# Mutating a nanobody against acyl carrier protein phosphodiesterase

The target was acyl carrier protein phosphodiesterase from Colwelliaceae, possibly a single domain of it. The site lay mostly on helices, with some loop residues, and combined acidic, basic and hydrophobic side chains.

Target sequence: MGDFTKGVNLASLPKPIMRGIENHRFVDKFTDNHPEVRALKPLLSDKRRRFYAIISDVVFDHFLVNHWQQFSAQSFTQFSQYSYRQLELSVDLMPEKMRYMVERMIAQDWLSSYADIANTGRAIDSISKRIRFDNHLAGAIVEVEQHYRQYEQVFLTFFPQLVIQVKKQNIEL

Starting nanobody: QLQLVESGGGLVQAGGSMRLSCAASRNLERYIVGWHRQAPGKQRELVAKIVSEDTYYADSVKGRFTISRDNTKNTVYLQMNSLKVEDTAVYYCAAEHLLGPFDYWGQGTQVTVSS

This is the structural model for those sequences.
């Protein structure tokens, strides 16, 4: 989420894991406090509701990829390839754990994979596995799919507002 | 950068109780948060973890320790009851971001259990 608002400069910043602390904190805060985004939280079962921040982060990336053309004149493929090249130029500056993740992201084309809701669901399930103890996150995509149109409409309302606020903070996307 | 600050350690008699706090510089909704401990000359070991409302406890502390969190204070707690001399260690708070490769560690707080 976050860096898709300007066709020419969207790839100047890495995705959320590569963004500066201030940009990332601002985006998370704006998202978490947005009234329509908050209104999605009760749609999740009691056991998954507290995972809402992670679920919405992953699910909104799905909608951003699917609606990319509304927000950028650059094709999604052009954006993703540019972003991967920028990450490759910076790999040697990264801590070892971050480098490993970035290399996997590029090799597996994670940015494009979010277009398919099934891959979005697998991403959530993968996060659940990385927790490494019993938890209720896996399978959350089923609950999102039950309310797919509501999540989509909230994203389409929310994301343009986020873009405006990021530009006002003078934060490059 | 997530900053973690532990507090609440000190000296306690065996059989007693103590609560450790881990205060974070931002909300922890996107993190797995846990307590680890390291006794002198021993390897650091996991004590407990929390994500959302799901918890995990090492077998050596089950039934005696409870991990919890207060999101309004960005704080995670470790309630330690029925303390034993073998619980003596430096206790570290750690947080792992669910979407990224970053781990963050506090400086640790000493817990000493006297017989």
């Amino acid at each position: 989420m976050g860096d898709f608002t300007k066709g020419v400069n969207l790839a100047s910043l890495p995705k959320p894991i590569m963004r500066g602390i201030e940009n990332h904190r601002f985006v998370d805060k704006f998202t978490d406090n947005h009234p329509e985004v908050r209104a999605l939280k009760p749609l999740l079962s009691d056991k998954r509701r507290r995972f809402y921040a992670i679920i919405s982060d992953v699910v909104f990336d799905h909608f951003l990829v699917n609606h990319w053309q509304q927000f950028s004149a650059q094709s999604f493929t052009q954006f993703s390839q540019y972003s991967y090249r920028q990450l490759e130029l910076s790999v040697d500056l990264m801590p070892e754990k971050m480098r490993y993740m970035v290399e996997r992201m590029i090799a597996q084309d994670w940015l494009s994979s979010y277009a398919d809701i099934a891959n979005t669901g697998r991403a959530i399930d993968s996060i659940s596995k990385r927790i490494r103890f019993d938890n209720h996150l896996a399978g959350a995509i089923v609950e999102v799919e039950q309310h797919y149109r509501q999540y989509e409409q909230v994203f389409l309302t929310f994301f343009p507002q986020l873009v405006i606020q990021v530009k006002k903070q003078n934060i490059e996307l | 950068q997530l900053q973690l600050v532990e507090s609440g350690g000190g000296l306690v008699q065996a059989g007693g109780s103590m609560r450790l706090s881990c205060a974070a510089s931002r909300n922890l909704e996107r993190y797995i948060v846990g307590w680890h401990r390291q006794a002198p000359g021993k390897q650091r070991e996991l004590v407990a973890k929390i994500v959302s409302e799901d918890t995990y406890y090492a077998d050596s502390v089950k039934g005696r320790f409870t991990i919890s969190r207060d999101n309004t204070k960005n704080t995670v707690y470790l309630q330690m009851n029925s303390l034993k001399v073998e619980d003596t260690a430096v206790y570290y708070c750690a947080a792992e971001h669910l979407l990224g490769p970053f781990d963050y560690w506090g400086q640790g707080t000493q817990v000493t259990v006297s017989s």

All structures and binding outcomes here were computational estimates, and none was measured. Residues are numbered sequentially along each chain, not by an antibody scheme. Each step mutated the running best, initially the starting nanobody, and was compared with it.

## 1. Arg26 to Leu and Leu98 to Asp

The binder's Arg26, in CDR1, grazed target His24. Leu98, in CDR3, rested against target Ile54, Ile127 and Ile131, with a backbone hydrogen bond to Arg130. Predicted affinity fell sharply, and both mutations were dropped. The model could not place the variant reliably. A carboxylate among three isoleucines was the likelier cause, although neither mutation was tested alone.

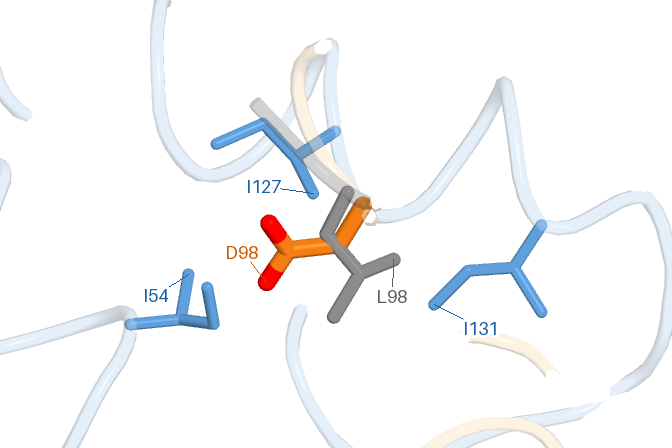
Leu98 to Asp, laid onto the earlier pose, with the old side chain gray, the new one orange, and target Ile54, Ile127 and Ile131 blue. In every panel, a dashed line is a polar contact in that particular model; some don't hold up in repeat predictions, and the text doesn't count them.

## 2. Val51 to Ala

Val51, in the binder's CDR2, sat against target Phe51, Ile131 and Phe133. Predicted binding was essentially unchanged, and valine stayed. Alanine reached the same residues, which suggested that a smaller nonpolar side chain was enough here.

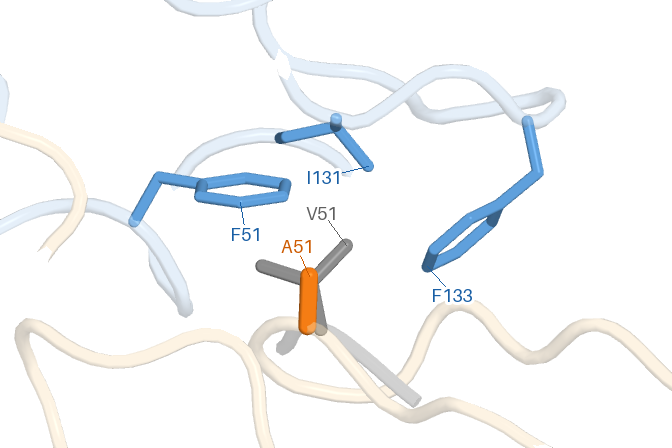
Val51 to Ala beside target Phe51, Ile131 and Phe133.

## 3. Ser52 to Glu

The binder's Ser52, also in CDR2, lay against target Arg50 and Phe51. The mutation brought a large predicted loss and was discarded. No dependable pose emerged. Glutamate could in principle pair with the arginine, but there may have been too little room for it.

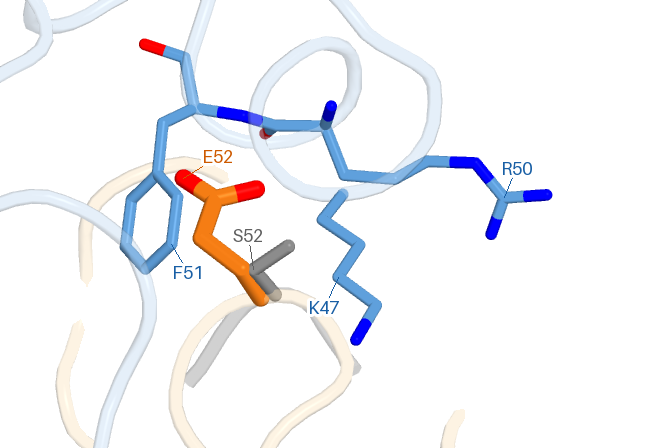
Ser52 to Glu, laid onto the earlier pose, near target Lys47, Arg50 and Phe51.

## 4. Asp54 to Gln and Pro101 to Phe

Asp54 in CDR2 touched target Asn135 and hydrogen-bonded to His136, including its backbone. Pro101 in CDR3 leaned on target Lys97 and Met98. The variant scored far below the running best and was set aside. Its placement was uncertain. Disrupted hydrogen bonds or a reshaped CDR3 could each have been responsible.

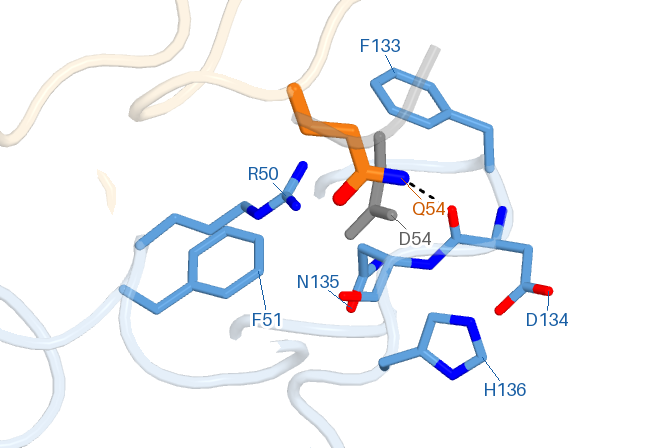
Asp54 to Gln near target Phe133, Asp134, Asn135 and His136.

## 5. Arg26 to Ala and Pro101 to Tyr

This step replaced the binder's Arg26, lightly touching target His24, and its Pro101, against target Lys97 and Met98. Predicted affinity held about level, and neither mutation was kept. Ala26 only brushed target Arg25, as Tyr101 did target Met98. Neither original side chain seemed essential, which pointed indirectly to the mutations at 98 and 54 as the trouble in steps 1 and 4.

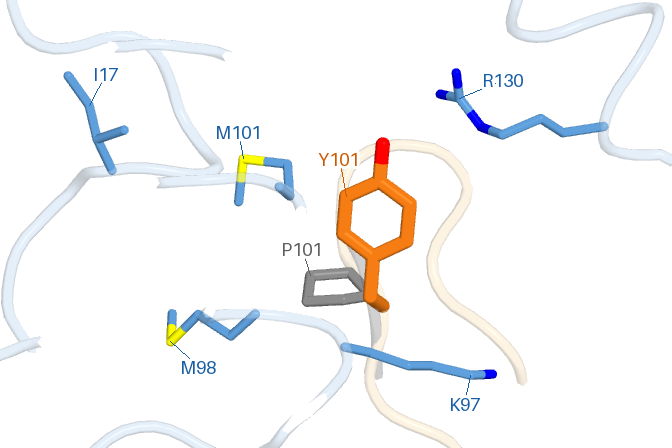
Pro101 to Tyr near target Lys97, Met98 and Met101.

## 6. Arg30 to Lys

Arg30 in CDR1 formed salt bridges with target Asp28, Asp32 and Asp57 and lay against Ala53 and Ile54. The lysine variant was predicted to bind more weakly, so arginine remained. Lysine kept those salt bridges and the contacts with Ala53 and Ile54, but the nanobody shifted on the target. Arginine's broad guanidinium group probably spanned the acidic cluster better than a single ammonium group.

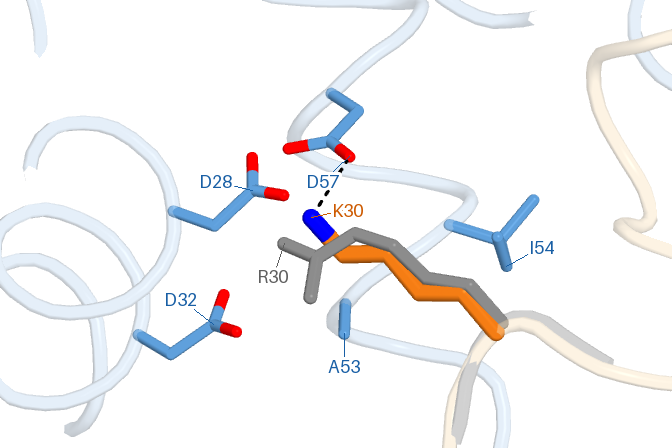
Arg30 to Lys among target Asp28, Asp32, Ala53, Ile54 and Asp57.

## 7. Ile32 to Glu

The binder's Ile32, in CDR1, contacted target Ile131. By the model, the variant was less likely to bind, and it was not retained. It had no trustworthy pose. The cost of stripping water from a charge beside a hydrophobic surface was a plausible reason.

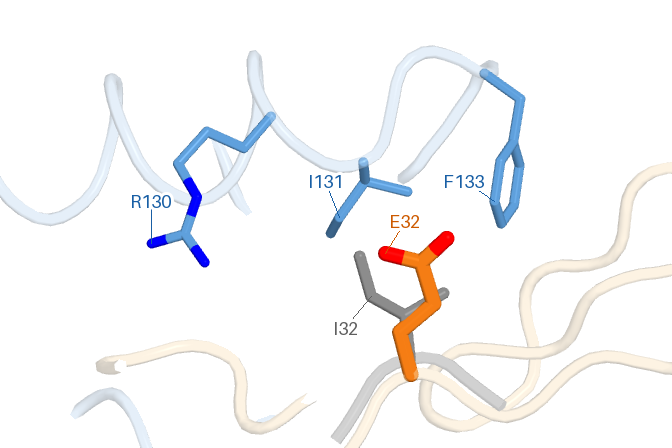
Ile32 to Glu near target Arg130, Ile131 and Phe133.

## 8. Ile32 to Tyr and Gly100 to Val

The binder's Ile32, against target Ile131, changed together with CDR3's Gly100, which just reached target Met101. The result was a predicted loss, leaving the running best as it was. The new contacts could not be read reliably. Tyrosine may have been too bulky, or branched valine may have restricted the loop.

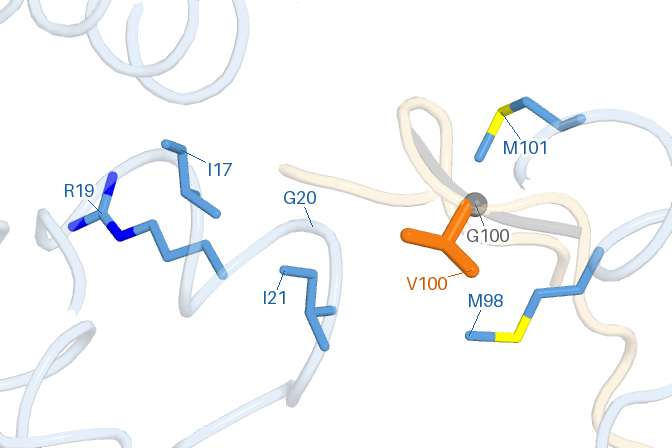
Gly100 to Val near target Ile17, Ile21, Met98 and Met101.

## 9. Glu29 to Leu and Ile32 to Leu

Glu29 in CDR1 sat close to another negative charge, target Asp32, while the binder's Ile32 met target Ile131. Predicted affinity rose, and the double mutant became the running best. Leu29 settled against target Tyr52 and Ala53, and Leu32 against target Phe133. Exchanging charge repulsion for nonpolar contact probably helped, but the credit could not be divided between the mutations.

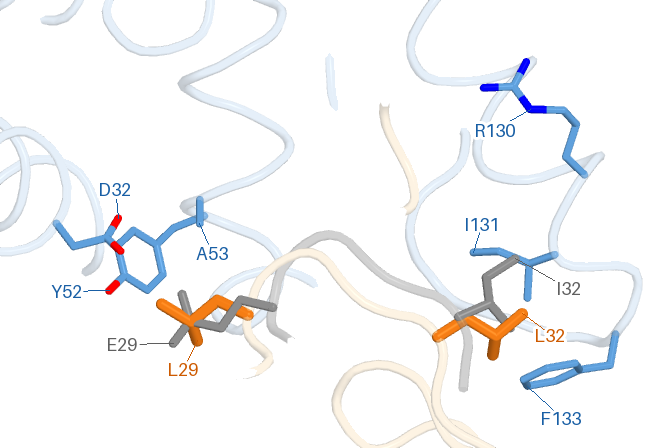
Glu29 to Leu and Ile32 to Leu, with target Asp32, Tyr52, Ala53, Ile131 and Phe133.

## 10. Ser52 to Gly

The binder's Ser52 still lay against target Arg50 and Phe51. With glycine, the nanobody was predicted to bind more tightly, and the mutation was carried forward. Gly52 only skimmed those residues, so added contact there did not explain the gain. Removing the side chain may have eased crowding or let CDR2 turn more comfortably, consistent with the glutamate result.

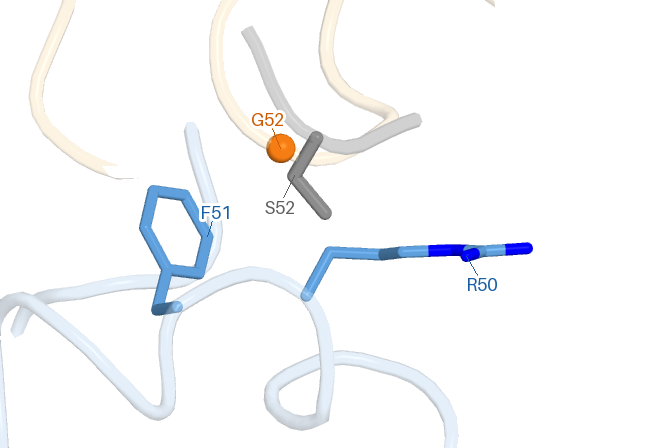
Ser52 to Gly beside target Arg50 and Phe51.

## 11. Gly100 to Ser

In the running best, Gly100 made no consistent contact with the target. Serine gave a predicted gain and was kept. Its faint touch on target Lys6 hardly accounted for that, though a small side chain may have steadied CDR3.

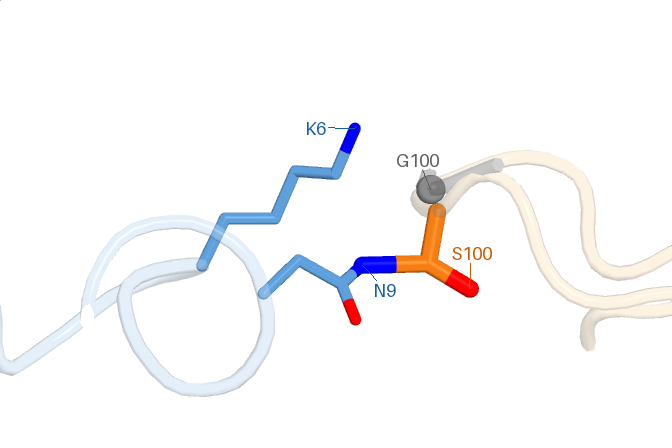
Gly100 to Ser near target Lys6 and Asn9.

## 12. Leu99 to Trp

Leu99 in CDR3 rested on target Asp57 and Ile127. The variant scored below the running best, and leucine stayed. Tryptophan contacted target Pro14, Ile54 and Ile127 but no longer Asp57. Although it reached other nonpolar residues, the large ring may have fitted poorly.

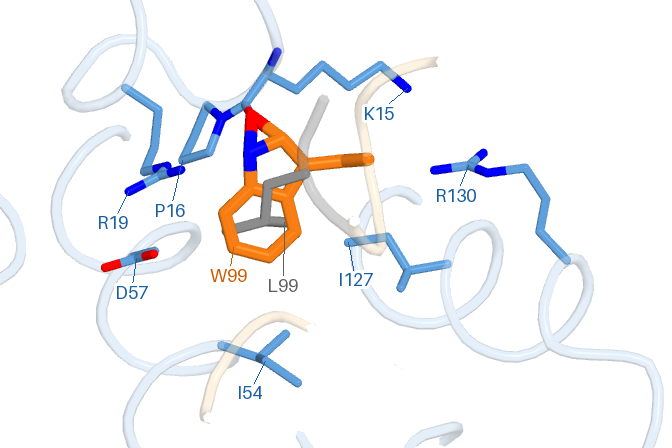
Leu99 to Trp near target Ile54, Asp57, Ile127 and Arg130.

## 13. Gly52 to Asp

The binder's Gly52 was in slight contact with target Arg50 and Phe51. Predicted affinity fell steeply, and glycine was retained. Aspartate pressed against both residues, but elsewhere binder Leu29 lost its packing against target Tyr52, as did binder Asp54 against target His136. Extra bulk here seemed to unsettle the wider interface. Both larger replacements tried were acidic, so charge could also have contributed.

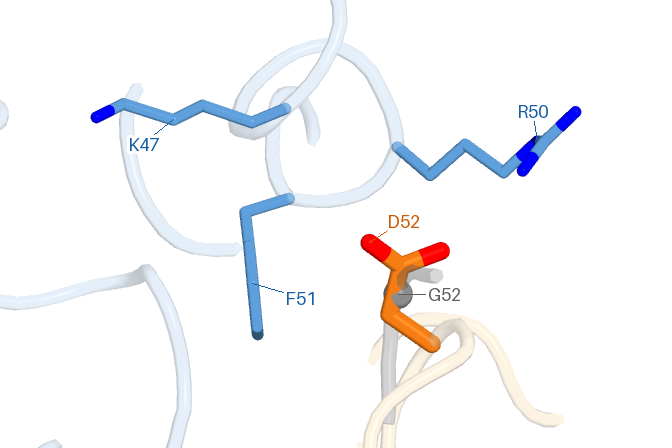
Gly52 to Asp beside target Lys47, Arg50 and Phe51.

## 14. Thr55 to Met and Leu99 to Trp

Thr55 in CDR2 grazed target Phe133, and the binder's Leu99 lay on target Asp57 and Ile127. The pair was predicted to bind more weakly and was dropped. Met55 made the same marginal contact, while Trp99 met target Ile54, Asp57 and Ile127. Tryptophan alone had already given a predicted loss, and methionine did not rescue it.

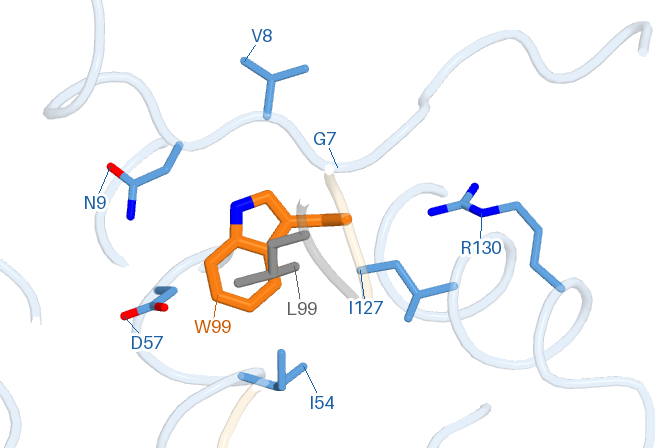
Leu99 to Trp near target Val8, Ile54, Asp57 and Ile127.

## 15. Leu99 to Glu

This mutation put an acid in place of the binder's Leu99, next to target Asp57 and Ile127. The variant scored about level with the running best and was not adopted. Glu99 touched target Asp57 despite their like charges and made a backbone hydrogen bond with target Ser12. That bond may have offset the repulsion, and the position appeared more sensitive to bulk than to polarity.

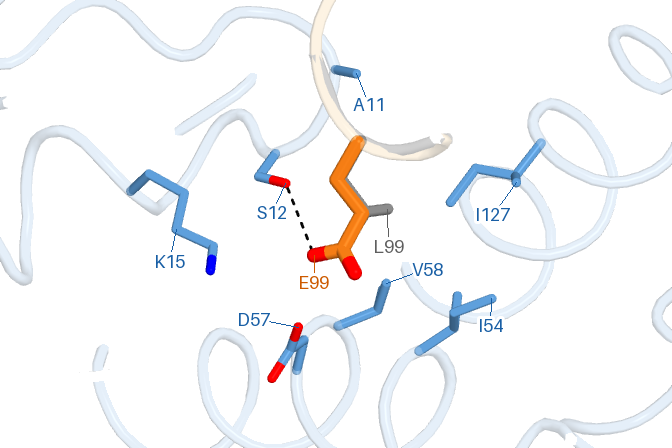
Leu99 to Glu near target Ser12, Asp57 and Ile127.

## The final design and what the predictions favored

The best design came from step 11 and carried Glu29 to Leu, Ile32 to Leu, Ser52 to Gly and Gly100 to Ser. It scored far above the starting nanobody, and its interface was modelled with confidence.

Final nanobody: QLQLVESGGGLVQAGGSMRLSCAASRNLLRYLVGWHRQAPGKQRELVAKIVGEDTYYADSVKGRFTISRDNTKNTVYLQMNSLKVEDTAVYYCAAEHLLSPFDYWGQGTQVTVSS

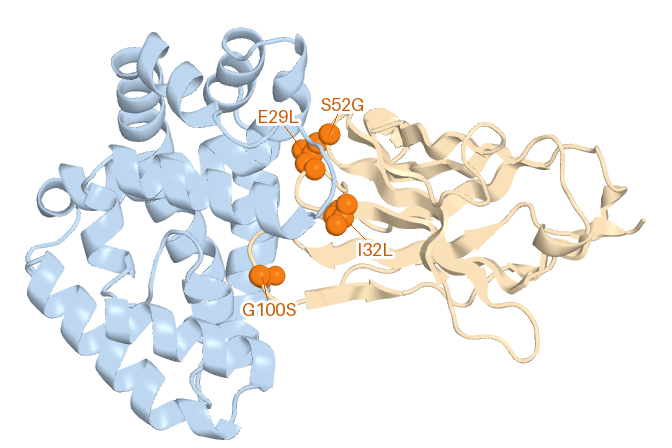
The whole final complex, with the target pale blue, the binder pale orange and the side chains that differ from the start as orange spheres.

At the target's acidic cluster of Asp28, Asp32 and Asp57, the predictions favored arginine at binder position 30, even over lysine. Nearby they favored leucines at 29 and 32, tested only together, facing target Tyr52 and Ala53, and Phe133, respectively.

The target's hydrophobic surface appeared to suit nonpolar partners. Binder Leu98 covered target Ile127 and Ile131, while a small side chain at 51, valine or alanine, met target Phe51, Ile131 and Phe133. At the adjoining loop, binder Asp54 kept its hydrogen bonds to target His136. Other contacts were never probed, including binder Lys49 and Tyr56 on target Phe133, binder Glu53 paired with target Arg50, and binder Asn27 hydrogen-bonded to target Asp32.

Small residues did best at binder positions 52 and 100, glycine and serine respectively, despite making little contact. The predictions argued against acids at 32 and 52 and tryptophan at 99. Less certainly, since they came only in paired mutations, they also disfavored aspartate at 98, glutamine at 54, tyrosine at 32 and valine at 100.